# A helical minibinder against a Burkholderiales nuclease

## The target and its site

The target was a nuclease from Burkholderiales, possibly a single domain of the full protein, and the binder was a 77-residue miniprotein with two helices.

Target sequence: MAALVWPAASHAWPARVQRVADGDTVWVQRLHITAPPGKPQLVRLQGIDAPEGCQAGGDAATQALRARVLNEVVELTPLGDDVHGRLLARVHLGGHDVGRDLVLQGLAWSYRYKGDPGPYAAEEAAARQARRGLFAAGAPEPQPPRAFRQQHGRCVYQHGHPQQRP

Starting binder sequence: SSDDDKERAKEEFQRKVKNIAFAIKMLLPQLEDVLRRHAAGEFTDAETRAAIKRFLPYNQEQIDSFNAEVAKYLASQ

The predicted pose of the binder on its target:
Amino acid sequence: MAALVWPAASHAWPARVQRVADGDTVWVQRLHITAPPGKPQLVRLQGIDAPEGCQAGGDAATQALRARVLNEVVELTPLGDDVHGRLLARVHLGGHDVGRDLVLQGLAWSYRYKGDPGPYAAEEAAARQARRGLFAAGAPEPQPPRAFRQQHGRCVYQHGHPQQRP
Amino acid sequence: SSDDDKERAKEEFQRKVKNIAFAIKMLLPQLEDVLRRHAAGEFTDAETRAAIKRFLPYNQEQIDSFNAEVAKYLASQ
Repeated sequence: MAALVWPAASHAWPARVQRVADGDTVWVQRLHITAPPGKPQLVRLQGIDAPEGCQAGGDAATQALRARVLNEVVELTPLGDDVHGRLLARVHLGGHDVGRDLVLQGLAWSYRYKGDPGPYAAEEAAARQARRGLFAAGAPEPQPPRAFRQQHGRCVYQHGHPQQRP
Repeated sequence: SSDDDKERAKEEFQRKVKNIAFAIKMLLPQLEDVLRRHAAGEFTDAETRAAIKRFLPYNQEQIDSFNAEVAKYLASQ
């Protein structure tokens, strides 16, 4: 067989979540038995966009993801690397799509790109209609994370707690 | 109420047990694949033994997690 270029993208593998960096990013270590454990790797949950850690709603998203997945064995379905070398993946725990559940709970947006409302647009609409999390009554919905980063830069972490740059 | 707290604890315990079962479901196929490949001559005896030894601690972690969750649940009752 010639060197096949189609990915084993449907080949999922188990990993333990060792740390939650923010509401859509985790550190994992692959659990495999045919080789020694590798270094932890950074994974971005495909299809969602959580508030930055120092952005309004960011702590709630981070803590919810941490409460759900920290130290758990998850199934990762890799979809490629992003430009920063993070693994882009769908993440399942107990048979549930973790990213989908976060959007449904109003803890993240469906990832929008050039008019495409993303894979969880229906879940986002349901969370908005139910006024969950980011969409709660009595407060304005936070700005999109990309716009927040453009305006305020990346968060600064002090003792593991994200803060806006001065 | 205390009844609401106990029901919440039960739901949490059930969710953790499902996570444990899920972890086993994700890990066991690796062992099955190793054994199949050994039978096909793709793994040596030594490589197969090493894989089994690596599998056992992962399985023990799930047993330890279950015991911890049982203890936590009983303490909440």

The target's site combined strand residues, including Pro14, Arg16, Glu72 to Glu75 and His92, with loops at Leu31 to Pro37 and Leu93 to Gly95. Binder helix 1 ran across the strands and touched both loops, while helix 2 met the Leu31–Pro37 loop and Arg16. All structures and outcomes here were computed predictions, not laboratory measurements.

## The binder's N-terminus and the Leu31–Pro37 loop

With D4E, in the first trial, the binder was predicted to bind about as well as before. Neither acidic side chain, near the start of helix 1, touched the target steadily. The binder's Asn19 lost its hydrogen bond to target Glu72, and its Phe22 left target Val74, at no evident cost. The starting design was retained.

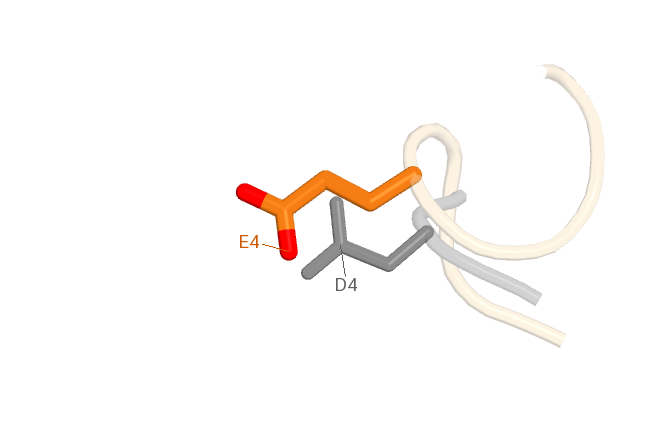
D4E, with no target residue near enough to draw; close-ups show old side chains in gray, new ones in orange and target residues in blue. Only one of the repeated predictions is pictured each time, with dashes for its possible hydrogen bonds; the text goes by what most predictions agree on, which may be fewer bonds.

Relative to the starting design, R54I made the predicted interaction much weaker. From helix 2, the binder's Arg54 had hydrogen-bonded to the backbone of target Ile33 and Ala35 and packed against those residues and Pro36. Isoleucine touched only Ile33. Being short and without a side-chain donor, it probably could not secure the exposed loop backbone, and it was dropped.

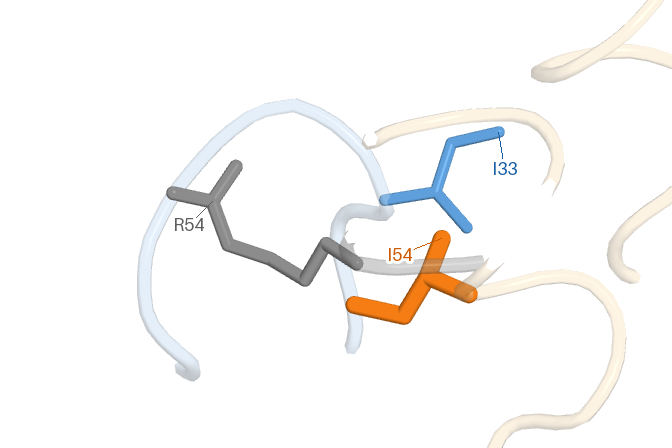
R54I beside target Ile33, with the old binder laid onto the new pose.

When R54L was introduced, the modelled complex was weaker, though by less than with isoleucine. Leucine likewise kept only the contact with target Ile33. New contacts from the binder's Pro57 to target Arg16 and Val73 may have softened the loss. Hydrophobic packing apparently could not replace arginine's hydrogen bonds, and Arg54 stayed.

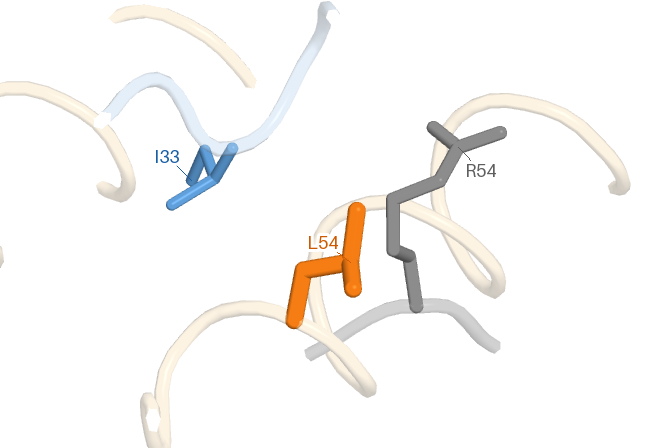
R54L beside target Ile33, with the old binder laid onto the new pose.

## Helix 2 and target Arg16

The predicted interaction benefited from K18R, F43L, Q62E and A71E together. On helix 2, the binder's Gln62 had only grazed target Val73, whereas Glu62 formed a salt bridge with target Arg16. Binder positions 18 and 71 had no steady contact before or after, and Leu43, in the connecting loop, gave up phenylalanine's contact with target Thr34. Elsewhere, the binder's Pro57 gained contacts with target Arg16 and Val73, and its Lys16 lost a salt bridge to target Glu72. The new charge pair was a plausible contributor, but no variant isolated it. This became the best design so far.

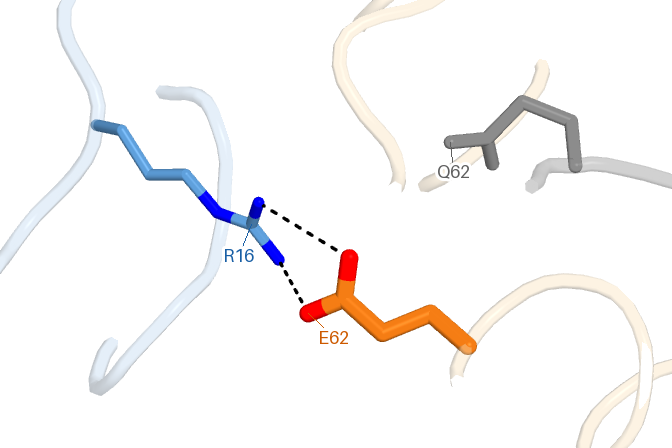
Q62E beside target Arg16, with the old binder laid onto the new pose.

With S65G, expected binding remained about the same. Neither residue at this helix 2 position contacted the target steadily. Glycine often destabilizes helices, but no penalty was apparent, and the mutation was not carried forward.

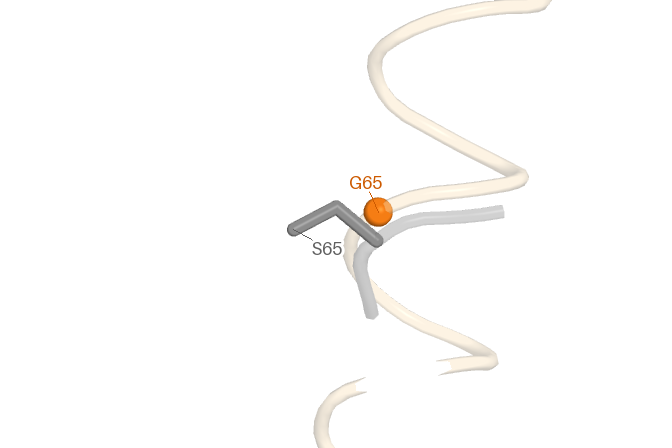
S65G, with no target residue near enough to draw.

## The helices around target Ile33

Relative to the best design so far, Q30I, L31I, R54G and P57Q made the predicted interaction much weaker. The binder's Gln30 had hydrogen-bonded to the backbone of target Leu31 and Ile33, its own Leu31 had packed against Ile33, and its Pro57 had met target Arg16 and Val73. The variant could not be placed reliably, so its contacts were unknown. Removing the donors of both Gln30 and Arg54 offered a likely explanation, and the set was discarded.

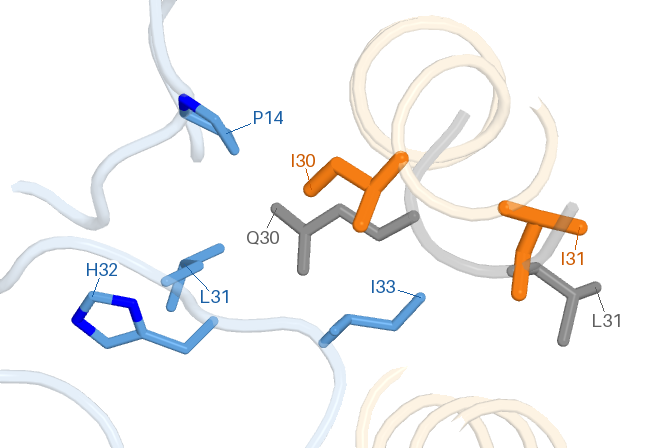
Q30I and L31I near target Pro14, Leu31, His32 and Ile33.

When F55W was introduced, the modelled complex was about as tight as before. The binder's Phe55 had only brushed target Ile33, and the larger tryptophan packed against it. However, the binder's Leu31 lost its own contact with Ile33, among other shifts, suggesting that packing was redistributed with little net gain. Phe55 was kept.

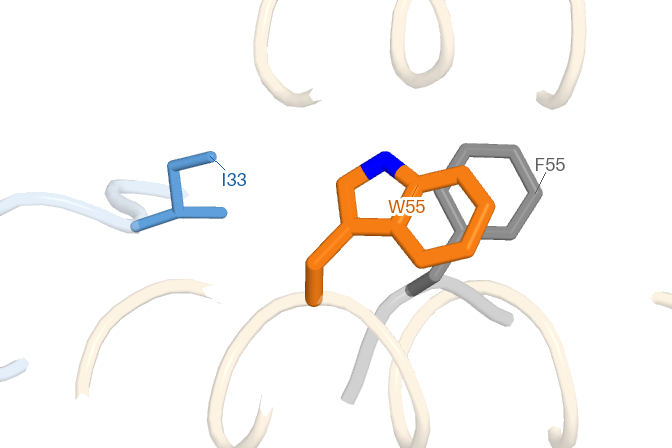
F55W beside target Ile33.

The predicted interaction suffered greatly with V34A, R37H, R54L and F55Y, and they were rejected. The binder's Val34 had packed against target Ile33, while its Arg37 and Phe55 had lightly touched Thr34 and Ile33, respectively. No dependable pose emerged. R54L alone had already been unfavorable, and shrinking Val34 may have added to the loss.

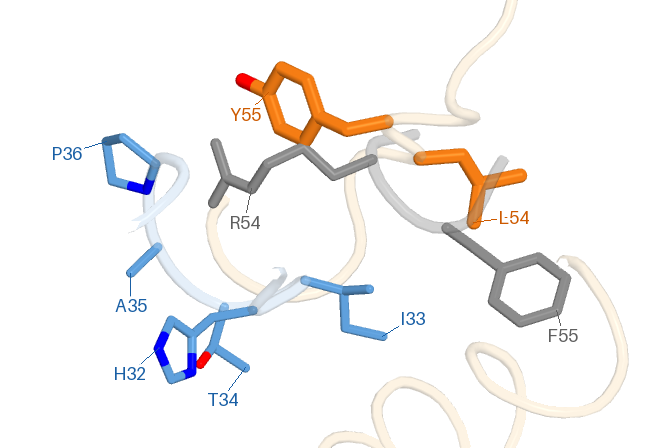
F55Y and R54L near target His32 to Pro36, with the variant laid onto the earlier design's pose.

With L27T, R54A, F55G and Y58L, the binder was predicted to bind far worse, and none was kept. The binder's Leu27 had packed against target Pro14 and Leu31, whereas its Phe55 and Tyr58 had made only marginal contacts. The variant's placement was uncertain. Every new side chain was smaller, so the set probably removed hydrophobic surface along with the hydrogen bonds of Arg54.

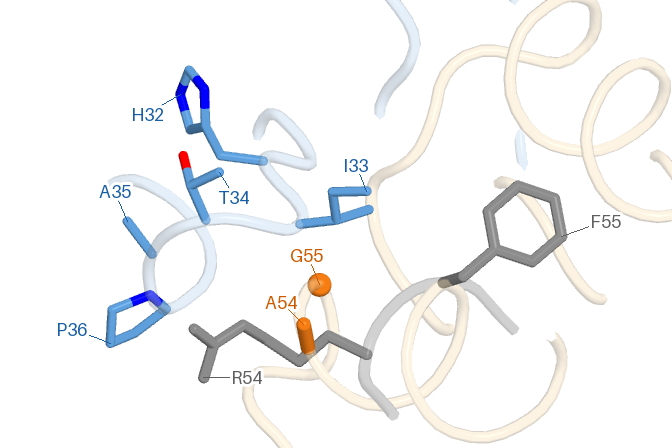
R54A and F55G near target His32 to Pro36, with the variant laid onto the earlier design's pose.

## The strand face and nearby binder positions

Relative to the best design so far, A23M made the predicted interaction weaker. Alanine and methionine at this helix 1 position both packed against target Val73. The binder's Met26 gained contacts, but its Pro57 left Val73 and its Phe22 left target Val74. The longer side chain may have crowded a close-fitting spot, and Ala23 was retained.

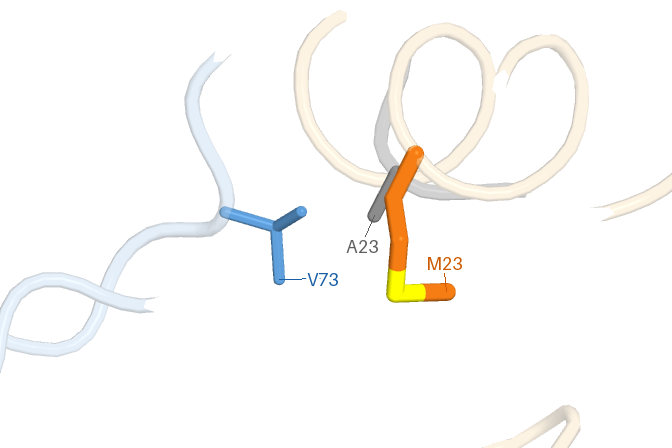
A23M beside target Val73.

When N59L was introduced, the modelled complex was tighter. Neither residue at this helix 2 position touched the target steadily. The binder's Lys16 regained its salt bridge to target Glu72 and its Met26 picked up target Pro14 and Val74, while other packing was lost. Similar shifts had accompanied F55W without benefit, so the contacts did not clearly explain the gain. Leucine, which favors helices more than asparagine does, may have steadied the binder. This variant became the best design so far.

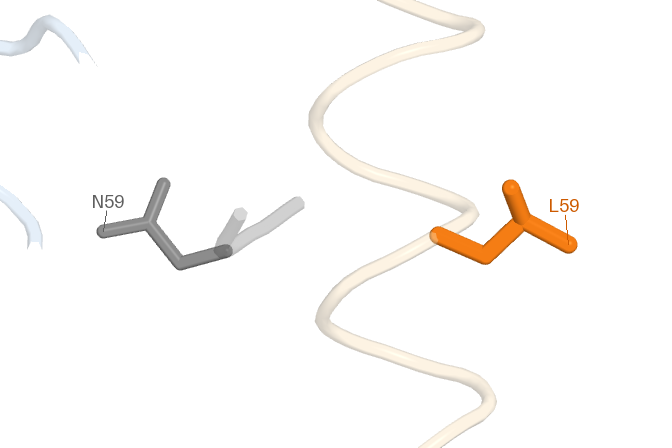
N59L, with the old binder laid onto the new pose and no target residue near enough to draw.

The predicted interaction suffered with F22Y, R37N, Y58W and E61Q. The binder's Phe22 had packed against target Glu75, His92, Leu93, Gly94 and Gly95, but tyrosine retained only the glycines, perhaps because its hydroxyl fitted poorly. Trp58 kept target Leu31 but lost Ile33, and Asn37 lacked arginine's light contact with target Thr34. Gln61 replaced a salt bridge to target Arg16 with a neutral hydrogen bond. Any of these losses could have mattered, and the set was dropped.

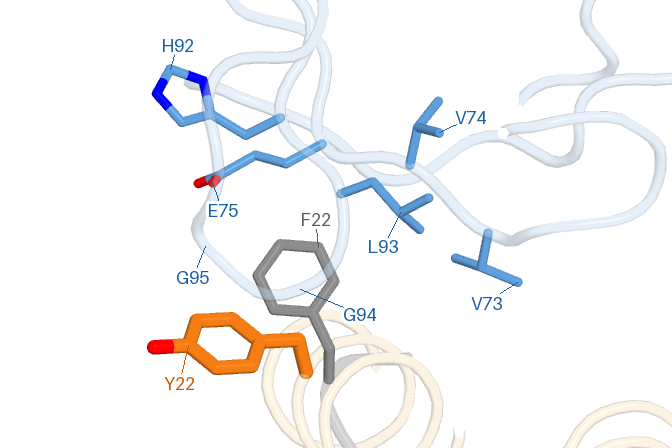
F22Y near target Val73 to Glu75 and His92 to Gly95.

## Along helix 2 and its neighbors on helix 1

With V70A, expected binding was essentially unchanged. Neither side chain, late in helix 2, made steady contact with the target, which probably explained the tolerance. Val70 was kept.

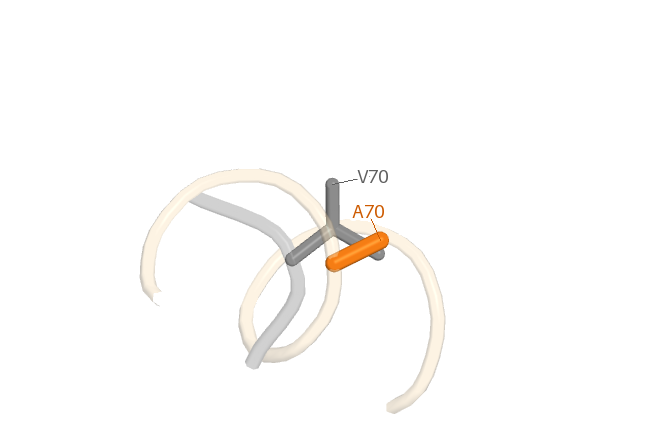
V70A, with no target residue near enough to draw.

Relative to the best design so far, K16S, R54I, Y58H and E62D made the predicted interaction much weaker. The binder's Lys16 and Glu62 had formed salt bridges with target Glu72 and Arg16, respectively, and its Tyr58 had packed against target Leu31 and Ile33. The variant had no trustworthy pose and was discarded. R54I alone had caused a large loss earlier, so the cost of the other mutations could not be judged.

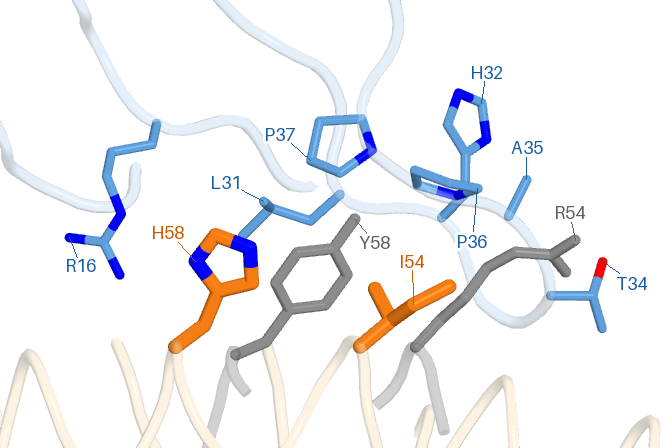
R54I and Y58H near target Arg16, Leu31, His32 and Thr34 to Pro37.

When A23I, V34M, A51E and R54Q were introduced, the modelled complex was far weaker, and they were not kept. The binder's Ala23 had packed against target Val73, and its Val34 and Ala51 against target Ile33. The new arrangement could not be established. Larger side chains may have crowded those spots, and glutamine, although a hydrogen-bond donor, lacked arginine's reach and charge.

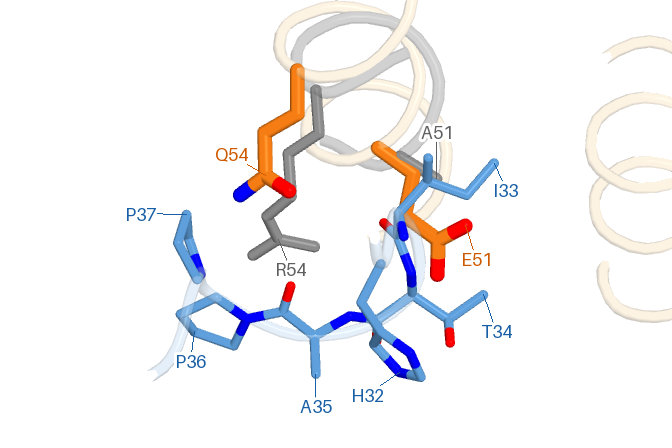
R54Q and A51E near target His32 to Pro37, with the variant laid onto the earlier design's pose.

## The complete interface

The best design overall carried K18R, F43L, N59L, Q62E and A71E. It was predicted to bind better than the start, with a confidently modelled interface.

Final binder sequence: SSDDDKERAKEEFQRKVRNIAFAIKMLLPQLEDVLRRHAAGELTDAETRAAIKRFLPYLQEEIDSFNAEVEKYLASQ

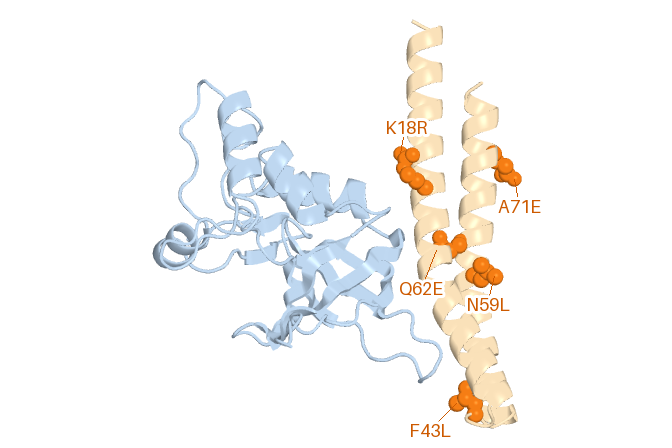
The final complex, with the target in pale blue, the binder in pale orange and side chains that differ from the start as orange spheres.

The predictions favored a binder that hydrogen-bonded to the backbone of the target's Leu31–Pro37 loop while surrounding Ile33 with hydrophobic side chains. Binder Arg54 had the clearest support, since every variant lacking it fared worse. Gln30 also bonded to that backbone, and Leu27, Val34, Ala51, Phe55 and Tyr58 packed against target Leu31 or Ile33. Tryptophan at binder position 55 was tolerated without benefit.

Across the strands, the predictions favored a small residue at binder position 23 against target Val73, with Phe22 and Met26 providing broader packing, although those two were never changed alone. The favored design also set Glu61 and Glu62 against target Arg16, placed Lys16 opposite target Glu72, and had leucine at position 59, outside the direct contacts. The changes to avoid were replacing Arg54, adding bulk at position 23 and, less certainly, altering Phe22 or neutralizing Glu61.